Designing an antibody Fv against FliL

The site on FliL, a flagellar protein from Vibrionales, posed a problem of mixed chemistry. Acidic, basic and hydrophobic side chains lay close together across helices, strands and loops, and a binder had to cover the greasy ones while compensating the charges for the water they lost.

The target sequence was: MYKRYISTLIFALSLFASNLSLAEDKPAESQLAYFTLEPDLTTNFHTNGKKLGYIKVRIDIMVMNPQDLAIVEHHQPLIRDAVIELLGKQSEDTIKSLSGREDLRKTLVHKINEILLPETGKTVIADLLFTKYLYQ

The starting Fv was: VH: QITLKESGPTLVKPTQTLTLTCTVSGFSLTDHYMHWIRQPPGKALEWLGVIWHGGGASYNAAFMSRLTITKDNSKNQVVLTMNNMDPVDTATYYCARGVTPGGIFLYWGQGTLVTVSS VL: DIQMTQSPSSLSASVGDRVTITCKASQDIGNDLAWYQQKPGKAPKLLIYDASNRETGVPDRFSGSGYGTDFTFTISSLQPEDIATYFCQQINQRPPTFGQGTKLEIK

The predicted pose of the binder on its target:
């Protein structure tokens, strides 16, 4: 009776130690958390011609602390409005260029944190990622 | 304008640690994602990892146990450290600036060939 | 990991020919695909991003198309300076992965 329990315990400890060792090698980034804004955001932008442009984006919000995911979820309407407003003000050249996309990302992070600061008392957003970026 | 240049040893013995430095100019490391990619001779490119503008890093799971990416914003340097080198790690190593943490590499260094042999 | 299967692996063509290279993703990647040119001894150069958008300064003869899993890269009229290896990259999911490349030669 005792020998069977001892063997089972040793096997379980071996598996546990093996898993613990793998967990210790994980990078600091494994602690980052993302919130995906759904549904995708669609709006118009100014073109060089008379027609309005059309853009569809999917956005992941990276938070500074994983506990702040609930803040992002709660304030989605404010965040979505900020994205739509900024994109609607952009020129065709900004929307279509890679440098423009980099600038939009940086501008949105700052803008969203400014909007959330009165609501939350802190800087919440660490980064914003375009995981879908489609335009016509 | 924007430049990236890899520097470090070109010959490494098996089991040794590789340290490569990417020196950048024309932009701030506090504003951009920096990546390391390698290309074994005659083979596809392999993404190694990325360091965020804020200093966090993410690695390809195939290499993460032996990779560390760090940076010094004031020196305009991004550093790759890869432990326990093996002859299969012989490759040209590139640093690149990505539009996203996942890619779109608009600016590349010239690359540096690292040979791992006895 | 998302596998990128590129074909053909090598190609010989004459100056002025239309060249077509394909890239297939092992799962839906939307338009999260880039095409690069790599000349011998040089770093890769971005040609196409978002599957179909030419980067600034890239000649009009280079184009890309596709969505989801099947992507095509075309050189409409091959020039002598287009001798290179061409490869695709997906950025939909980490790790970003690359096709093995198509080596393009002039007959």
């Amino acid at each position: 009776m005792y020998k069977r329990y001892i063997s089972t315990l040793i096997f379980a400890l071996s598996l546990f130690a093996s898993n613990l060792s793998l967990a210790e090698d994980k990078p600091a980034e494994s602690q980052l958390a993302y919130f995906t804004l759904e549904p995708d955001l669609t709006t118009n932008f100014h073109t060089n011609g008379k027609k309005l442009g059309y853009i569809k984006v999917r956005i992941d919000i990276m938070v500074m602390n994983p506990q702040d995911l609930a803040i992002v979820e709660h304030h989605q309407p404010l965040i979505r409005d900020a994205v739509i407003e900024l994109l609607g003000k952009q020129s065709e050249d900004t929307i279509k260029s890679l440098s423009g996309r980099e600038d939009l990302r940086k501008t949105l992070v700052h803008k969203i944190n400014e909007i959330l600061l009165p609501e939350t008392g802190k800087t919440v957003i660490a980064d914003l990622l375009f995981t879908k970026y489609l335009y016509q | 304008q924007i430049t990236l240049k890899e520097s470090g040893p070109t010959l490494v013995k098996p089991t040794q640690t590789l340290t490569l430095t990417c020196t950048v100019s024309g932009f701030s490391l506090t504003d951009h994602y920096m990546h390391w990619i390698r290309q074994p001779p005659g083979k596809a490119l392999e993404w190694l990892g990325v360091i965020w503008h804020g200093g966090g890093a993410s690695y390809n799971a195939a290499f993460m146990s032996r990779l560390t990416i760090t940076k010094d914003n004031s020196k305009n340097q991004v550093v790759l450290t890869m432990n326990n080198m093996d002859p299969v790690d012989t490759a040209t190593y590139y640093c690149a600036r990505g539009v996203t943490p996942g890619g779109i590499f608009l600016y590349w260094g010239q690359g540096t060939l690292v040979t791992v042999s006895s | 990991d998302i596998q990128m299967t590129q074909s053909p692996s090598s190609l010989s063509a004459s100056v002025g020919d239309r060249v077509t290279i394909t890239c297939k993703a092992s799962q839906d990647i939307g338009n999260d695909l880039a095409w690069y040119q790599q000349k011998p001894g040089k770093a890769p150069k971005l040609l196409i991003y978002d599957a179909s958008n030419r980067e600034t300064g890239v000649p009009d003869r280079f184009s890309g198309s596709g969505y989801g899993t099947d992507f095509t890269f075309t050189i409409s009229s091959l020039q002598p300076e287009d001798i290179a290896t061409y490869f695709c990259q997906q950025i939909n999911q980490r790790p970003p992965t690359f096709g093995q490349g198509t080596k393009l030669e002039i007959k």

All structures and binding effects here came from computation, and none was measured. Binder residues carry H: for the heavy chain or L: for the light, target residues have no prefix, and numbering runs sequentially along each chain. Each variant was built on the best design so far, the working design, and compared with it.

The first variant combined R to K at position H:97 with Y to F at L:49. H:R97, in CDR-H3, formed a salt bridge with E102, while framework residue L:Y49 lay against L98 and hydrogen-bonded to the K96 backbone. Predicted affinity fell, and the start remained the working design. No reliable pose emerged. The shorter lysine may have reached E102 poorly, but the swaps were not tested separately.

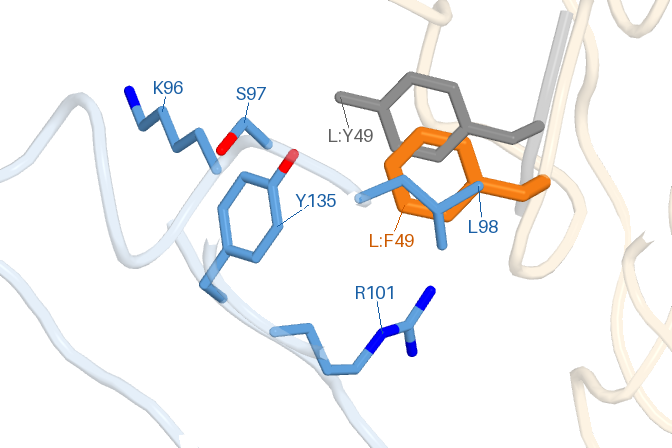
Y to F at L:49 is shown near K96 and L98, with the old side chain gray, the new one orange and target residues blue. Only one of the repeated predictions is pictured each time, with dashes for its possible hydrogen bonds; the text goes by what most predictions agree on, which may be fewer bonds.

Next came H to W at H:53, a CDR-H2 residue that grazed R105, A126 and D127, and Y to Q at L:49, the partner of K96 and L98. This variant was predicted to engage the target far less strongly than the working design, and was dropped. Its placement was uncertain. Losing the ring over L98, or crowding in a tryptophan, could have been responsible.

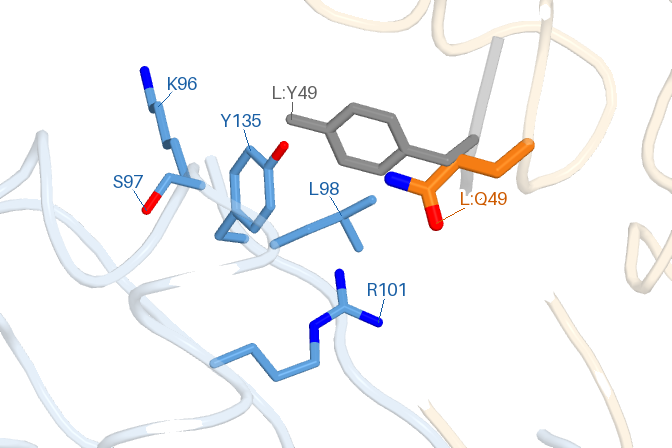
Y to Q at L:49 is shown beside K96, L98 and R101.

Another variant paired H to Y at H:53 with S to D at H:58, in the same loop, where the serine brushed E29. With these swaps, the modelled binder became neither tighter nor weaker, so neither was kept. In a shifted pose, H:Y53 lay against R105 and D127 and hydrogen-bonded to D127 and the A126 backbone. H:D58 found no lasting partner, and an acid near E29 may have offset any gain.

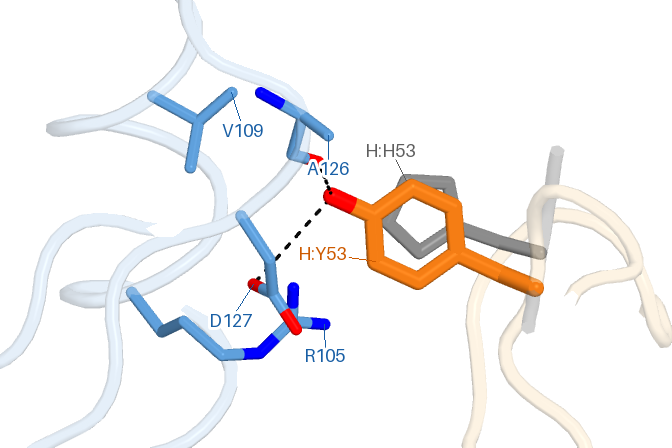
H to Y at H:53 is shown with R105, A126 and D127.

In the light chain, D to S at L:32 accompanied D to I at L:50. L:D32 only skimmed T131, whereas L:D50, in CDR-L2, formed a salt bridge with R101. Predicted affinity dropped sharply, and the pair was discarded. There was no trustworthy pose, but leaving R101 without its countercharge was a plausible cause.

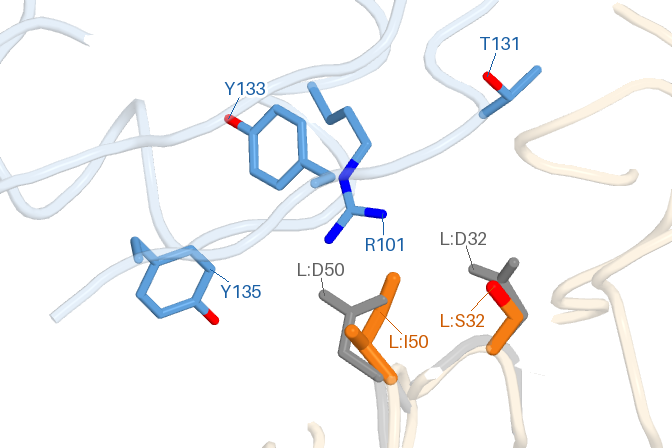
D to I at L:50 and D to S at L:32 are laid onto the earlier design's pose, near R101 and T131.

Then W to F at H:52 was tried with G to P at H:98. The tryptophan rested on strand residues M62 and D127, and the glycine lightly touched E102. This variant was expected to engage FliL much less strongly, and was set aside. It could not be placed confidently. A smaller ring may have covered the strands poorly, or proline may have distorted CDR-H3.

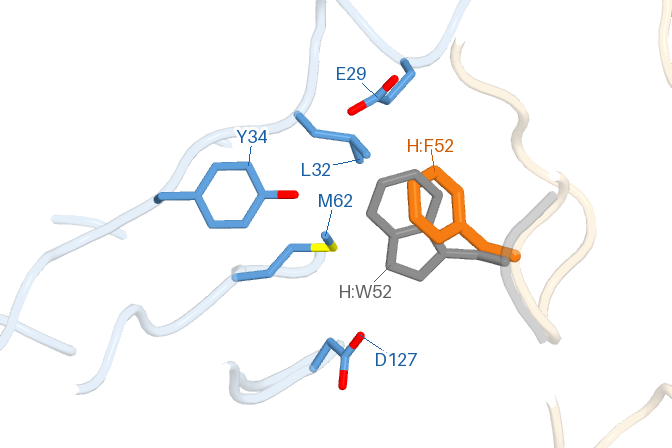
W to F at H:52 is laid onto the earlier design's pose, near M62 and D127.

G to L at H:102, a CDR-H3 position without a stable contact, came with Y to F at L:49, beside K96 and L98. Once both were introduced, the predicted binding became tighter, and this became the working design. H:L102 met Y5, and H:H53 now pressed against D127 and hydrogen-bonded to it. L:F49 lost the K96 bond but stayed on L98, suggesting that the hydroxyl was dispensable. Added hydrophobic contact may have helped, though neither swap could take sole credit.

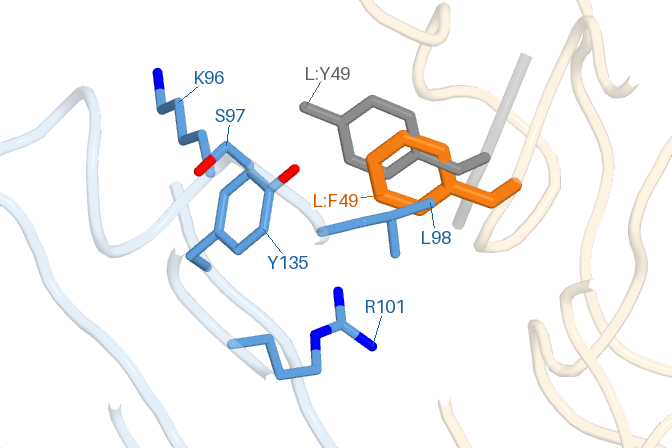
Y to F at L:49 is shown with K96, L98 and Y135.

The next variant carried R to W at H:97, the salt-bridge partner of E102, and I to V at L:29, which had no regular target contact. Computed affinity diminished greatly, and the working design stood. No dependable pose was found. Both replacements of H:R97 had now appeared in losing pairs, hinting that E102 favored arginine's charge and reach together.

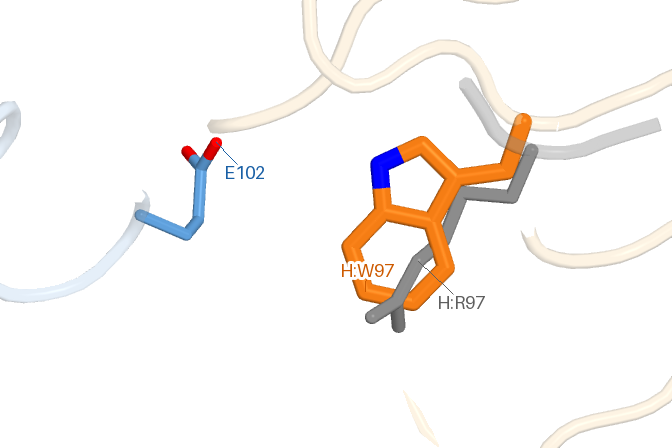
R to W at H:97 is shown beside E102.

A single swap followed, G to I at L:30, where the CDR-L1 glycine had grazed M1. This variant was predicted to engage the target more strongly, and was carried forward. L:I30 settled against K132 and the pose shifted. L:N31 gained contact with L134, and L:D50 met Y135 and hydrogen-bonded to it, although H:D31 left K106. Isoleucine probably used the lysine's hydrocarbon stem to seat the light chain along this strand.

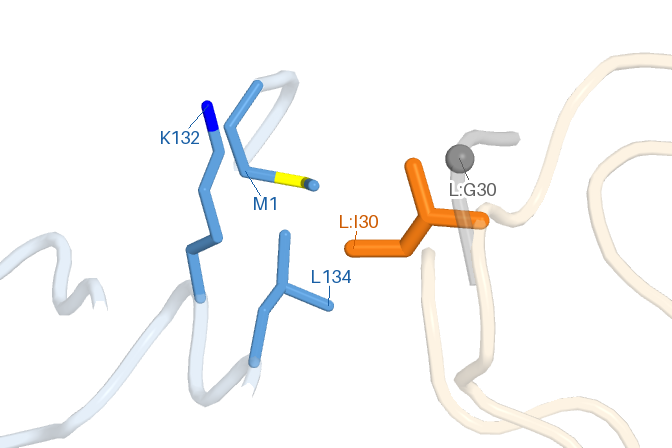
G to I at L:30 is shown with M1, K132 and L134.

In CDR-H2, G to I at H:54 was combined with S to N at H:58. Neither old residue held a steady contact at this stage. With both in place, the modelled binder became tighter and took over as the working design. The pose moved, bringing H:I54 onto L32 and both H:N58 and H:Y59 onto E29, while H:N58 also hydrogen-bonded to the S30 backbone. Covering the leucine and offering the loop a neutral amide may both have contributed.

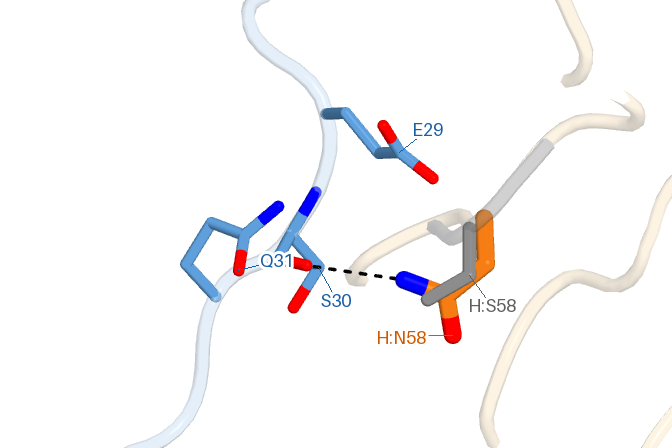
S to N at H:58 is shown with E29, S30 and Q31.

Y to M at H:59 then replaced the CDR-H2 ring lying against E29. Predicted affinity was about unchanged, and the tyrosine stayed. Methionine also lay on E29, and H:I54 gained contact with A126, but the bond from H:N58 to S30 and a salt bridge from L:R94 to E29 disappeared. The position apparently did not require a ring.

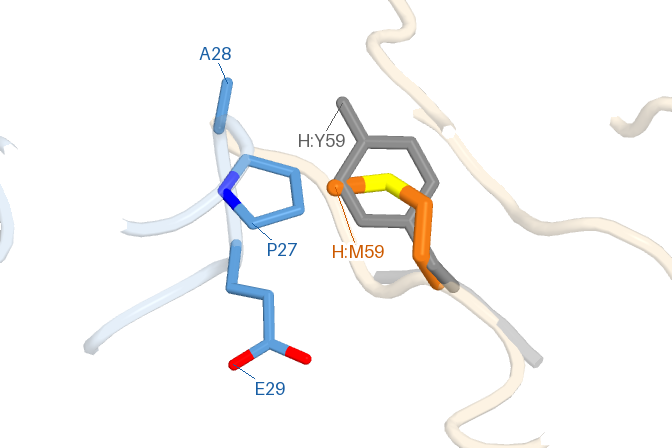
Y to M at H:59 is shown with P27, A28 and E29.

V to N at H:99 came with N to D at L:31. The CDR-H3 valine sat on L98 and E102, while the asparagine touched L134 and hydrogen-bonded to the Y133 backbone. The variant was computed to engage FliL far less strongly, and was rejected. H:N99 kept only E102, and L:D31 merely brushed L134. As the pose shifted, H:Y33 left R105 and H:W52 left D127 and L129, despite gains elsewhere. A polar amide probably suited L98 poorly, and aspartate lacked asparagine's hydrogen-bond donor.

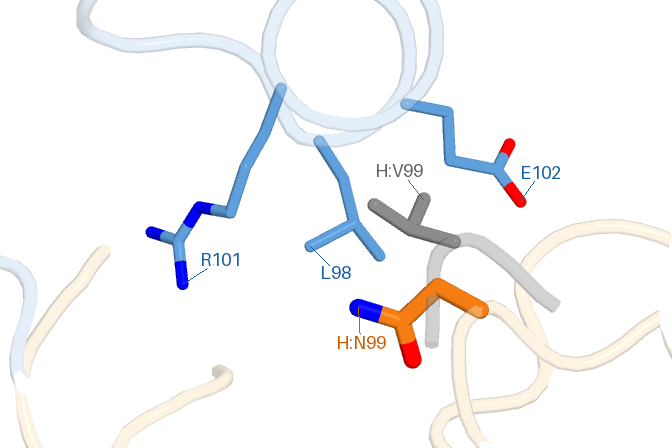
V to N at H:99 is shown with L98, R101 and E102.

In CDR-H1, D to N at H:31 joined Y to K at H:33. The aspartate touched K106 and bonded to R105 through its own backbone, and the tyrosine lay on R105 and hydrogen-bonded to D127. Expected affinity fell steeply, so neither swap survived. H:N31 kept only the backbone bond, H:K33 had no stable partner, and neighboring contacts rearranged. Trading a ring for a positive charge beside R105 seemed the likelier cause.

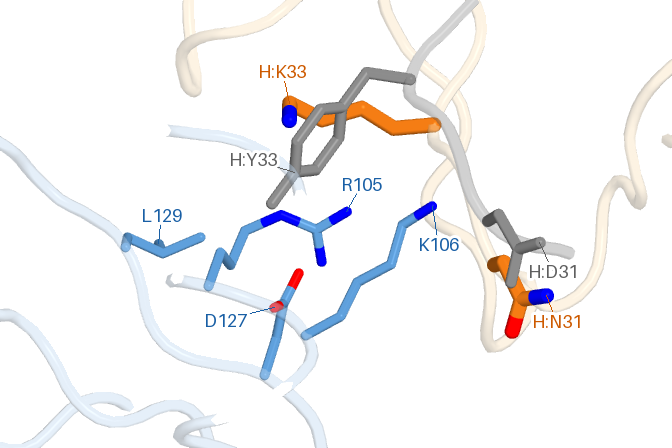
D to N at H:31 and Y to K at H:33 are shown with R105, K106 and D127.

H to D at H:53 was paired with L to D at H:106. The histidine by now hydrogen-bonded to both R105 and D127, and the CDR-H3 leucine skimmed L98. With these acids introduced, the predicted binding became much weaker, and the working design stayed. H:D53 formed a salt bridge with R105 but sat close to D127, probably repelling it. H:D106 made no lasting contact, and E102 lost its bonds to H:H32 and H:R97, perhaps disturbed by the added charge.

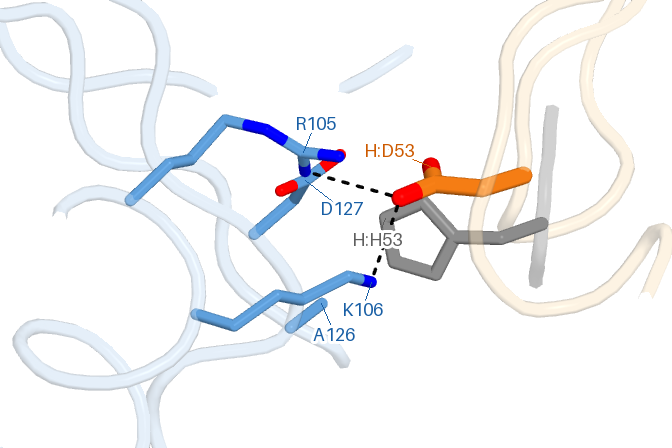
H to D at H:53 is shown with R105 and D127.

Y to S at H:59 put a small polar group where the ring met E29. Modelled affinity held roughly level, and the swap was not adopted. Serine hydrogen-bonded to E29 through both backbone and side chain, plausibly making up for the lost packing.

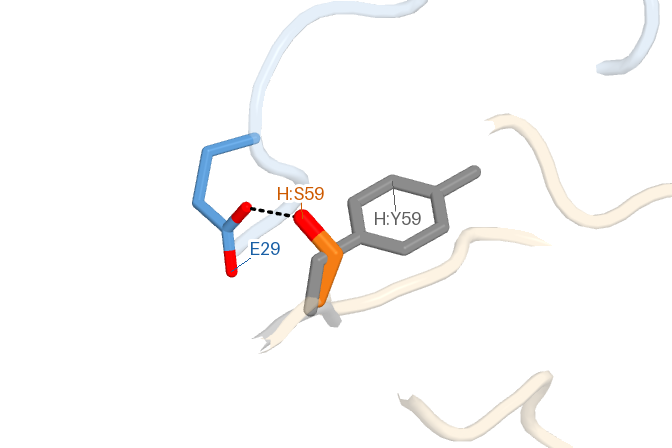
Y to S at H:59 is shown beside E29.

D to Q at H:31, the neighbor of R105 and K106, accompanied Y to F at H:59, over E29. This variant was predicted to engage the target about as strongly as the working design, which was retained. H:Q31 lost K106 but kept its backbone bond to R105, while H:F59 stayed on E29 and added a backbone bond to it. Reliance on main-chain atoms may explain the tolerance.

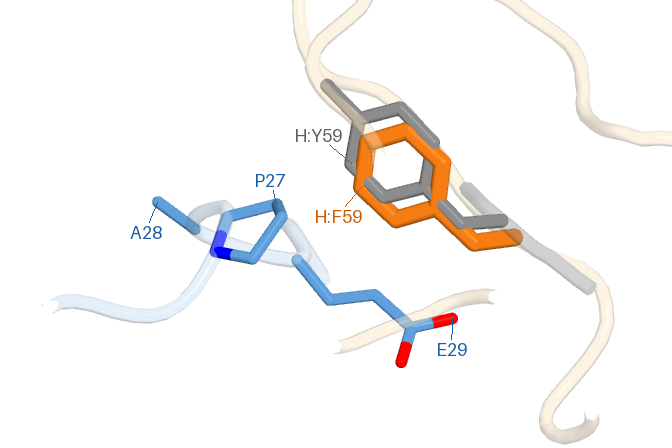
Y to F at H:59 is shown with P27, A28 and E29.

N to S at H:58 was also tried with Y to F at H:59. Both old residues touched E29, and the asparagine bonded to the S30 backbone. After these swaps, the computed binding was neither clearly tighter nor weaker, and they were not kept. H:F59 remained on E29, while H:S58 only grazed it and lacked the S30 bond. The contacts did not explain why that loss cost so little.

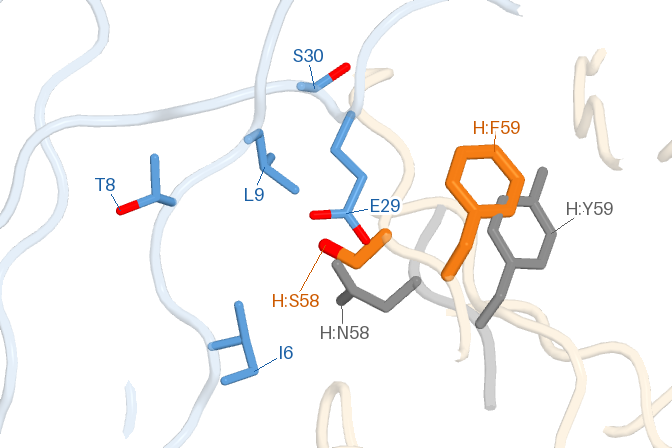
N to S at H:58 and Y to F at H:59 are shown with E29 and S30.

The best design overall therefore carried G to I at H:54, S to N at H:58, G to L at H:102, G to I at L:30 and Y to F at L:49. It was predicted to bind far better than the start, with a confidently modelled interface, although H:L102 no longer showed a steady contact with Y5.

Its sequence was: VH: QITLKESGPTLVKPTQTLTLTCTVSGFSLTDHYMHWIRQPPGKALEWLGVIWHIGGANYNAAFMSRLTITKDNSKNQVVLTMNNMDPVDTATYYCARGVTPLGIFLYWGQGTLVTVSS VL: DIQMTQSPSSLSASVGDRVTITCKASQDIINDLAWYQQKPGKAPKLLIFDASNRETGVPDRFSGSGYGTDFTFTISSLQPEDIATYFCQQINQRPPTFGQGTKLEIK

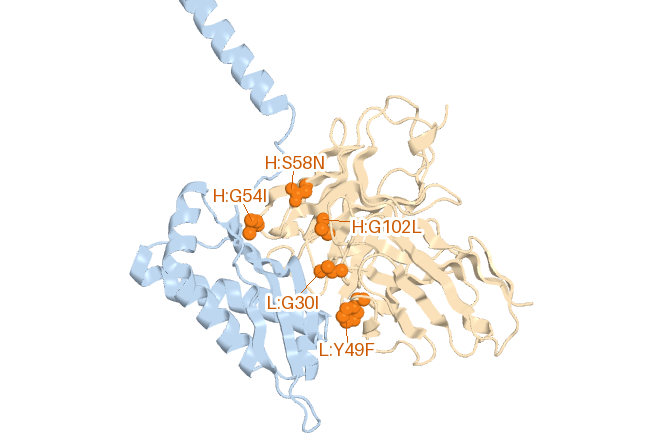
The whole final complex is shown with the target pale blue, the binder pale orange and side chains that differ from the start as orange spheres.

What did this target want? With the caution that most swaps came in pairs, the predictions favored countercharges for its helical residues, H:R97 for E102 and L:D50 for R101, beside a nonpolar cover for L98 from H:V99, H:I104 and L:F49. Around R105 and D127 they favored the rings of H:Y33 and H:W52, with an uncharged hydrogen-bonding residue at H:53. They also favored hydrophobic bulk at L:30 against K132 and probably at H:54 against L32, plus an amide at L:31 for the Y133 backbone. H:59 was permissive, and H:58 appeared fairly tolerant. The predictions argued against breaking the helical salt bridges, putting polar groups against L98, shrinking H:W52, or placing a charge at H:33 or H:53, where either sign would face a like-charged neighbor.